The target was a DUF2922 domain-containing protein from Clostridium.

Target sequence: MEYTLAMNFLTESGLKTTLSVSGVKTSLTKDEVNALMDIVISKNIFETNSGDLVKKAGAQLTQRQVTKFDVA

Starting nanobody, numbered sequentially along its chain: EVQLVESGGGVVQPGGSLRLSCAASGSISNILMMAWYRQAPGKQRELVALIIGGDLIRSADSVKGRFTISRVNAKDTVYLQMNSLRPEDTALYYCYMLDLSGGRLPEYWGQGTLVTVSS

Predicted starting complex, target first:
């Protein structure tokens, strides 16, 4: 099973920006997501055209399951 | 105990290319973020490039279009492809990984691999 984490932030100019992470192998708790978003902000590791990420604006974790059929 | 092992540094002429690699030793269950930093003599350590997951990438403006970060999906290995190298790229390059396991978010740093660009 695979998870995709979408993290929504506000930039300094007030624009919403989403950072999406695919290929997450385990489910994540609210506390783990919250801590990761805090690190993204505090480490100032993203500079966007609309400024730094300054505020958390939500997150979503999506589970994807794939069933493959070997046909022919 | 996890250790990061860098390789691929060396001496190269301006305009040349190098590929750095970094692998985690030990068992890490959920490395979410990998990055390369560099520190030139007399300067502060600076971010070169980072990748979160398999597809979210950011590079410093000074290396944009010349350096490419990537990771291997099945391994805790990150690469930095460095093209069109310049003398100002001379630095000790450090690998960085952020583990998401258990909510503690431990950070790991490598010892560095030296890149020298000289004419």
């Amino acid at each position: 099973m695979e998870y995709t984490l979408a993290m929504n932030f506000l930039t300094e100019s007030g624009l919403k920006t989403t950072l999406s992470v695919s290929g997450v192998k385990t489910s994540l708790t609210k506390d783990e997501v919250n801590a990761l978003m805090d690190i993204v902000i505090s480490k100032n590791i993203f500079e966007t055209n609309s400024g730094d990420l300054v505020k958390k604006a939500g997150a979503q974790l999506t589970q994807r399951q794939v069933t493959k059929f070997d046909v022919a | 105990e996890v250790q990061l092992v860098e390789s691929g540094g060396g001496v190269v002429q301006p305009g040349g290319s190098l590929r750095l690699s970094c692998a985690a030793s030990g068992s890490i269950s959920n490395i979410l973020m990998m990055a390369w930093y560099r520190q030139a003599p007399g300067k502060q350590r600076e971010l070169v490039a980072l990748i979160i997951g398999g597809d979210l990438i950011r590079s410093a403006d000074s290396v944009k279009g010349r350096f490419t970060i990537s990771r291997v999906n099945a391994k805790d290995t990150v690469y930095l492809q460095m093209n069109s190298l310049r003398p100002e790229d001379t630095a000790l390059y450090y690998c960085y990984m952020l583990d998401l396991s258990g909510g503690r978010l431990p950070e790991y740093w490598g010892q560095g691999t030296l890149v020298t660009v000289s004419s």

All structures and binding outcomes described here were computed, and none was measured.

## Mutant 1: N30 and E107

The nanobody mutations N30->G in CDR1 and E107->D in CDR3 were predicted to weaken binding. N30 had grazed the target's K25 and T26, and E107 had formed a salt bridge with target K43. The mutant could not be placed reliably on the target. A shorter aspartate may have struggled to reach the lysine, but either mutation could have been responsible.

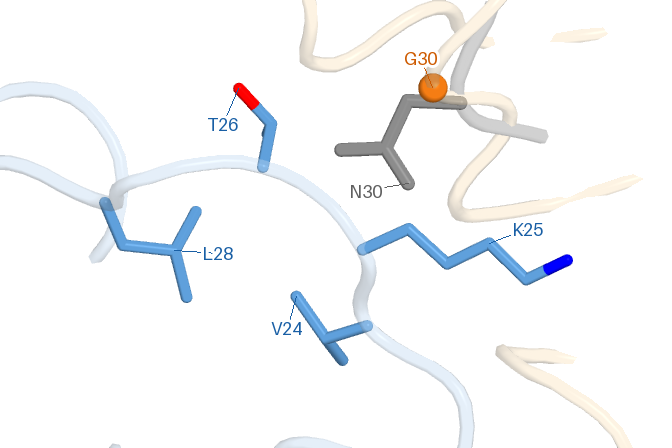
N30->G beside target V24, K25, T26 and L28, with the old side chain in gray, the new in orange and target residues in blue. These views use one predicted model apiece and draw its polar contacts as dashes; the text goes by what most predictions agree on, which may be fewer bonds.

## Mutant 2: S29 and P106

With S29->D in CDR1 and P106->I in CDR3, predicted binding was essentially unchanged. Neither position engaged the target consistently, before or after. Shifts elsewhere may have cancelled out: nanobody M33 gained contact with target I39, for example, while E107 lost its salt bridge. The starting design remained the running best.

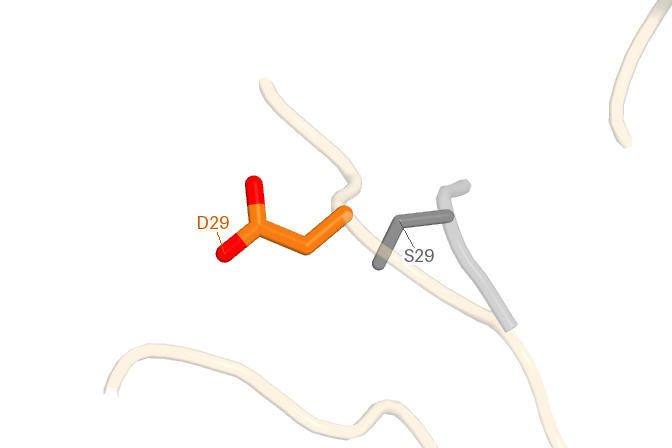
S29->D, with no target residue near enough to be drawn.

## Mutant 3: I52 and L56

The CDR2 pair I52->M and L56->V made little difference to predicted binding. Both positions kept their contact with target F46, position 52 also stayed against V21, and both now reached L19. This hydrophobic target patch seemed to accept other nonpolar side chains of moderate size, though the added contacts brought no clear benefit.

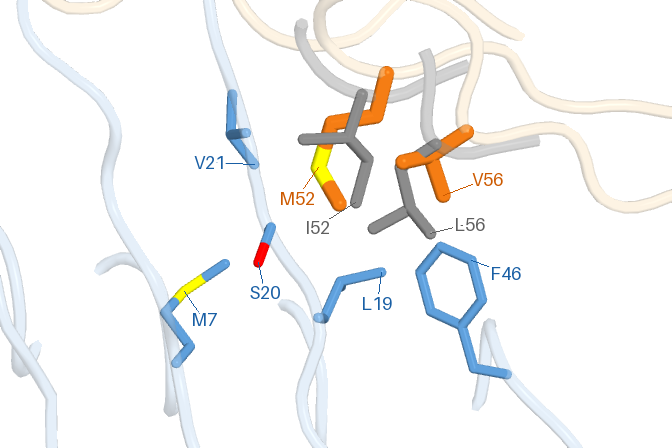
I52->M and L56->V near target L19, V21 and F46.

## Mutant 4: R58 and G103

Combining R58->Y in CDR2 with G103->A in CDR3 gave a poorer predicted binder. R58 had rested against target F46, and G103 had lain at the edge of target E32. Arginine can lie favorably along an aromatic ring, and tyrosine may have fitted differently, but the mutant had no dependable modelled position in which to check this.

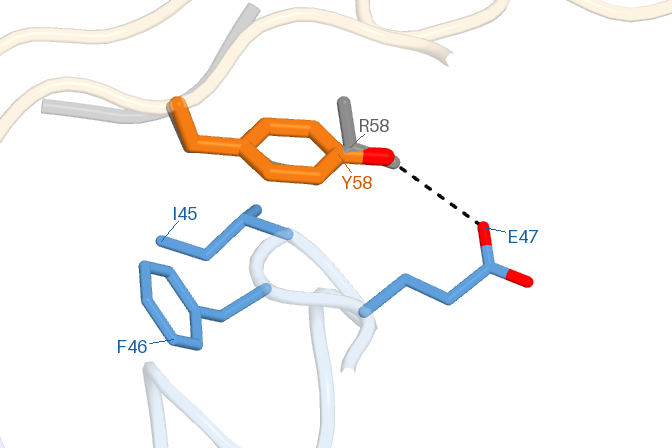
R58->Y beside target I45, F46 and E47.

## Mutant 5: N30 and G54

After N30->Q in CDR1 and G54->D in CDR2, predicted binding was much stronger, and this mutant became the running best. Both old residues had only brushed the target. Q30 lay against target K25 and hydrogen-bonded to its backbone and to T26, plausibly because glutamine reaches farther than asparagine.

D54 formed a backbone-to-backbone hydrogen bond with target S22 and touched G23, despite approaching the like-charged E2. Both mutations thus engaged the same target loop, and the credit could not be divided between them.

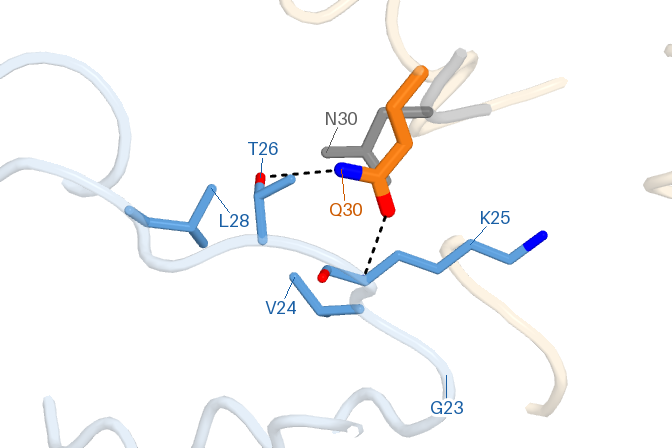
N30->Q beside the target's G23 to T26 and L28.

## Mutant 6: S59 and G103

A mutant carrying S59->L in CDR2 and G103->A in CDR3 was predicted to bind more weakly than the running best. Position 59 lost a faint contact with target I45, and position 103 traded a backbone hydrogen bond to target E32 for contact with D31. Nanobody Q30 and Y37 also lost hydrogen bonds, to target T26 and K43 respectively. New bonds elsewhere apparently did not compensate.

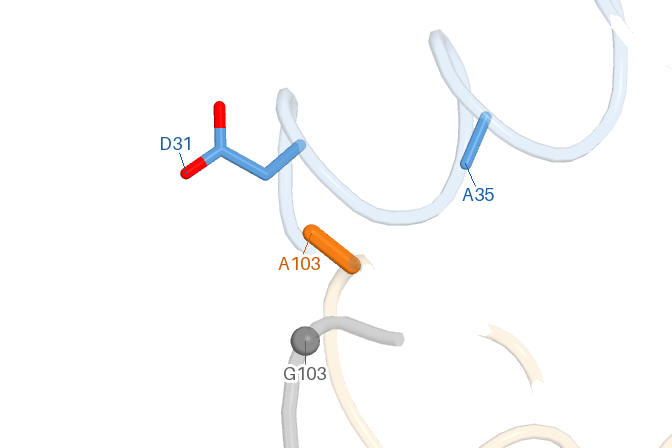
G103->A near target D31 and A35, with the old nanobody overlaid on the new pose.

## Mutant 7: Q30 and M33

The CDR1 mutations Q30->Y and M33->L left predicted binding about level. Tyrosine preserved the contact with target K25 and the hydrogen bond to its backbone, but not the bond to T26. L33 only skimmed target I39, where methionine had nestled. New CDR3 contacts with target L36 and E32 may have offset these losses.

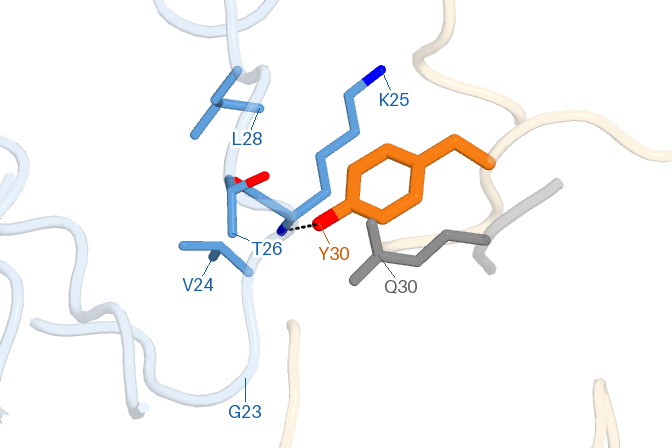
Q30->Y near the target's G23 to T26 and L28.

## Mutant 8: Q30 and I52

Q30->E in CDR1 with I52->M in CDR2 produced a comparable predicted binder. Glutamate, which has the reach of glutamine, still hydrogen-bonded to target K25 and T26, while M52 kept target V21 and added F46. A negative charge beside K25 brought no evident advantage, suggesting that hydrogen bonding mattered more than charge here.

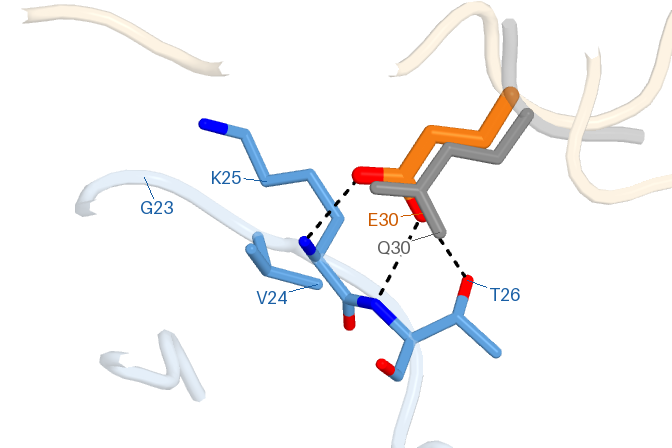
Q30->E alongside target G23, V24, K25 and T26.

## Mutant 9: Q30 and I52

At the same positions, Q30->L and I52->W were predicted to weaken binding. Leucine, whose side chain cannot hydrogen-bond, gave up target K25 and T26 for G23 and V24. Tryptophan spread beyond target V21 to M7, L19, I45 and F46, and bonded to the backbone of S20. The nanobody shifted, however, losing contacts with target I39 and K43, perhaps to make room for the large ring.

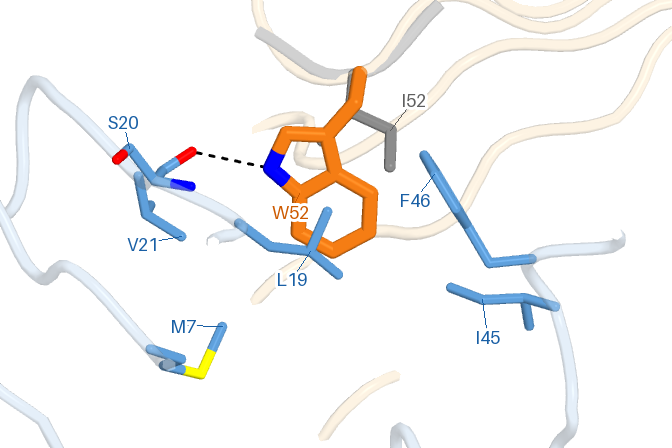
I52->W among target M7, L19, S20, V21, I45 and F46, with the old nanobody overlaid on the new pose.

## Mutant 10: L32 and R58

Predicted binding was far weaker with L32->W in CDR1 and R58->L in CDR2. L32 had sat against target L36, and R58 against target I45 and F46. No reliable arrangement emerged for the mutant, so crowding by tryptophan and the loss of arginine's reach both remained conjectures.

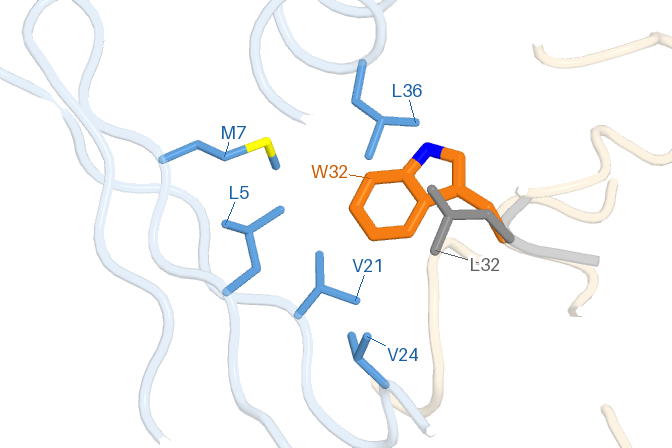
L32->W near target L5, M7, V21, V24 and L36.

## Mutant 11: D55 and L105

D55->N in CDR2 and L105->T in CDR3 made a better predicted binder, and both were carried into the new running best. N55 kept the aspartate's hydrogen bonds to target S22, added one to the backbone of S20 and touched V21. An amide can donate hydrogen bonds as well as accept them, which may have suited this strand. T105 stayed on target A35 and exchanged L36 for I39, so it too could have contributed.

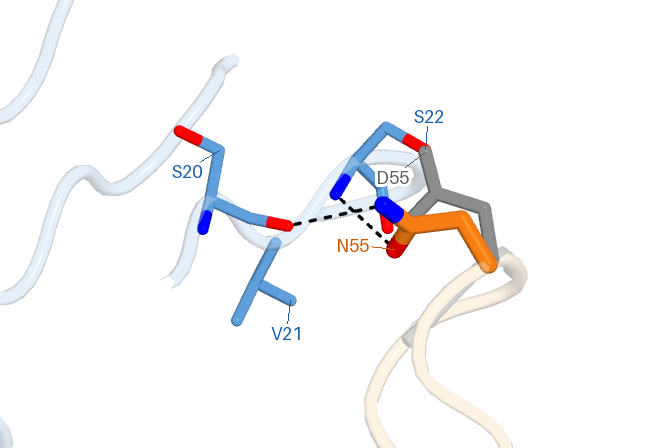
D55->N beside target S20, V21 and S22.

## Mutant 12: M33 and L50

M33->V in CDR1 and L50->V in CDR2 had no clear effect on predicted binding. With shorter side chains, position 33 lost target I39, and position 50 lost target F46 while keeping I45. Nanobody I52 and L100 both gained contact with target L36, possibly making up the difference.

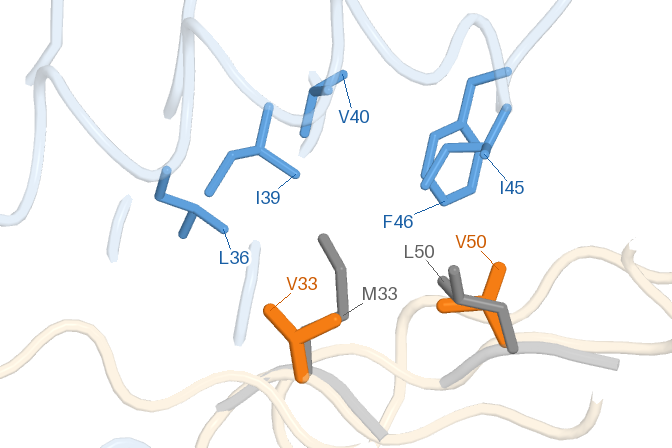
L50->V and M33->V near target L36, I39, I45 and F46.

## Mutant 13: G53 and R58

The CDR2 mutations G53->L and R58->E were predicted to weaken binding greatly. Local contacts explained little: L53 met target V21, which glycine had grazed, and E58 still touched target I45 and F46. Farther away, Q30 lost its bonds to the target backbone at K25 and T26, and L32 left target V24. Added bulk at 53 or reversed charge at 58 may have unsettled the fit.

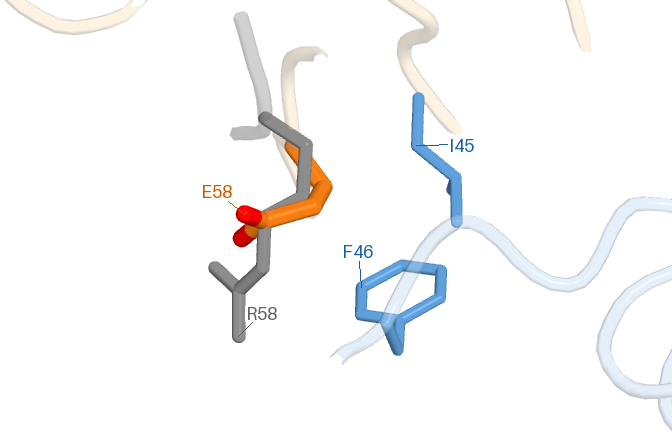
R58->E next to target I45 and F46.

## Mutant 14: M33 and L100

With M33->F in CDR1 and L100->F in CDR3, the nanobody was predicted to bind about as tightly as the running best. Position 33 extended its contact from target I39 to L36 and K43, and position 100 from target E32 to L28 and L36. Nanobody I52, however, lost target F46. There appeared to be room for the rings, but no net reward.

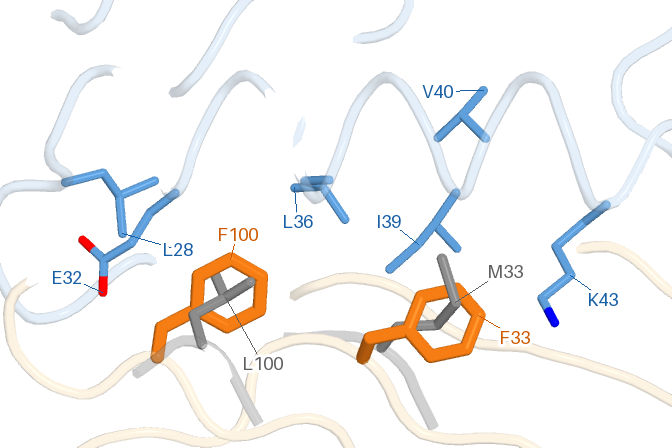
M33->F and L100->F among target L28, E32, L36, I39 and K43.

## Mutant 15: L50 and G53

L50->M and G53->F, both in CDR2, yielded a much poorer predicted binder, with no trustworthy placement on the target. L50 had covered target I45 and F46, and G53 had lightly met target V21 and S22. As in mutant 13, a large residue had replaced G53, suggesting that the loop needed glycine's small size or flexibility.

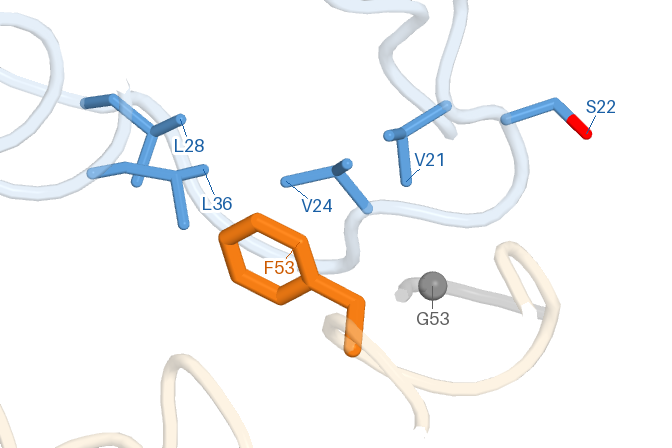
G53->F near target V21, S22, V24, L28 and L36.

## Mutant 16: I52 and S101

The mutant with I52->L in CDR2 and S101->P in CDR3 was predicted to bind more tightly and became the running best. Leucine kept target V21 and F46 and also reached L36, so its different branching may have fitted this hydrophobic patch better. P101, like the serine, only grazed target E32, although proline might have helped by stiffening CDR3.

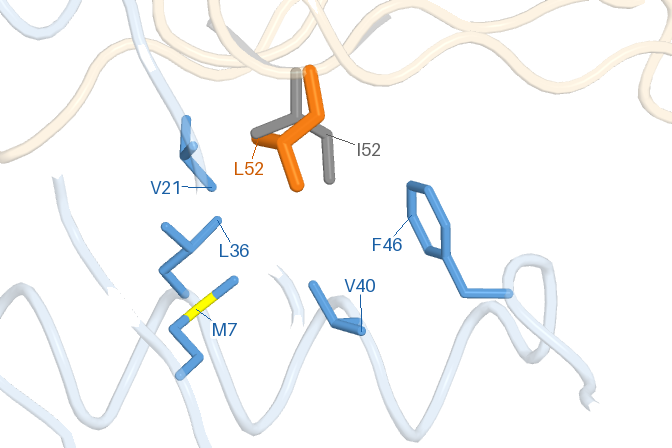
I52->L among target M7, V21, L36, V40 and F46.

## Mutant 17: L32 and L50

Following L32->T in CDR1 and L50->I in CDR2, predicted binding was weaker. The smaller, polar threonine lost leucine's contacts with target V24 and L28, and I50 kept target I45 but lost F46. Because the same loss at position 50 had been tolerated in mutant 12, T32 was the likelier cause, though it was not tested alone.

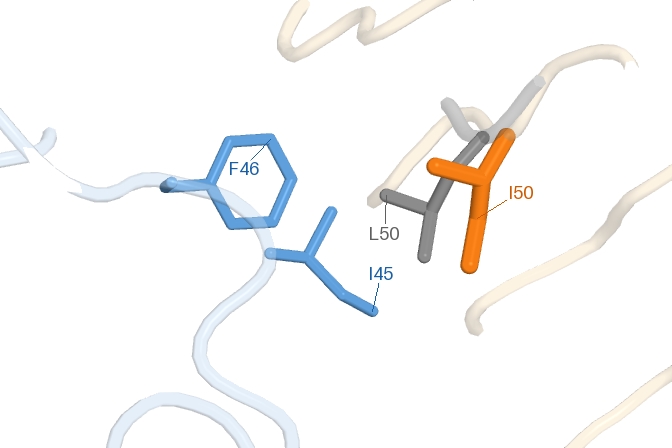
L50->I beside target I45 and F46.

## Mutant 18: N55 and R58

N55->A and R58->I in CDR2 were predicted to weaken binding sharply. Alanine lost the asparagine's hydrogen bonds to target S20 and S22 and made no lasting contact in their place. I58 still met target F46, but nanobody L50 no longer did. The missing hydrogen bonds offered a plausible explanation, without ruling out a cost from replacing arginine.

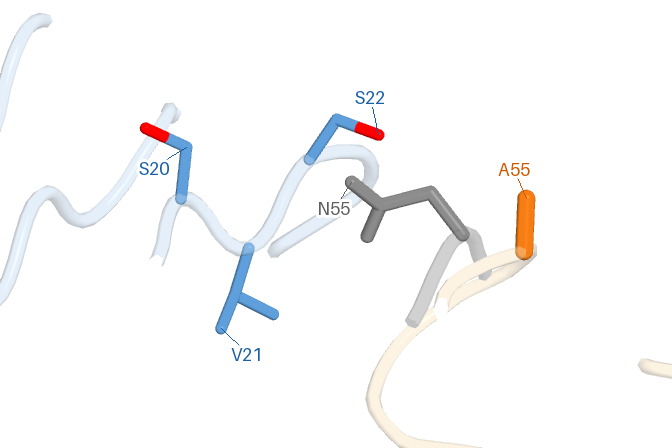
N55->A beside target S20, V21 and S22.

## What the predictions favored

The best design overall was mutant 16, which carried N30->Q, I52->L, G54->D, D55->N, S101->P and L105->T. Its predicted binding was far stronger than that of the starting nanobody, and its interface was modelled with moderate confidence.

Final sequence: EVQLVESGGGVVQPGGSLRLSCAASGSISQILMMAWYRQAPGKQRELVALILGDNLIRSADSVKGRFTISRVNAKDTVYLQMNSLRPEDTALYYCYMLDLPGGRTPEYWGQGTLVTVSS

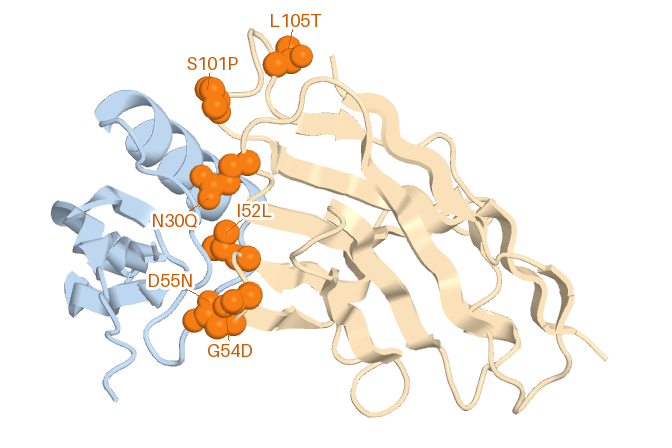
The final complex, with the target in pale blue, the nanobody in pale orange and the side chains that differ from the start as orange spheres.

Because mutations came in pairs, preferences at single positions remained inferences. Along the target's S20 to T26, the predictions favored hydrogen bonds to the backbone, supplied by nanobody Q30, D54 and N55. Position 30 appeared to need a long side chain able to hydrogen-bond, with glutamate and tyrosine also tolerated.

Against the target's hydrophobic V21, V24, L28, L36, I39, I45 and F46, they favored medium-sized nonpolar residues: the nanobody's L32, M33, L50, L52, L56, L98 and L100. Position 33 was forgiving about size, whereas leucine fared best at 32 and 52. Nanobody R58 lay against target F46, and E107 formed a salt bridge with target K43.

The predictions argued against bulky residues at nanobody position 53, tryptophan at 52, alanine at 55 or 103, and glycine or leucine at 30. They also favored leaving L32 and R58 alone, since every replacement tried at either position appeared in a poorer predicted binder.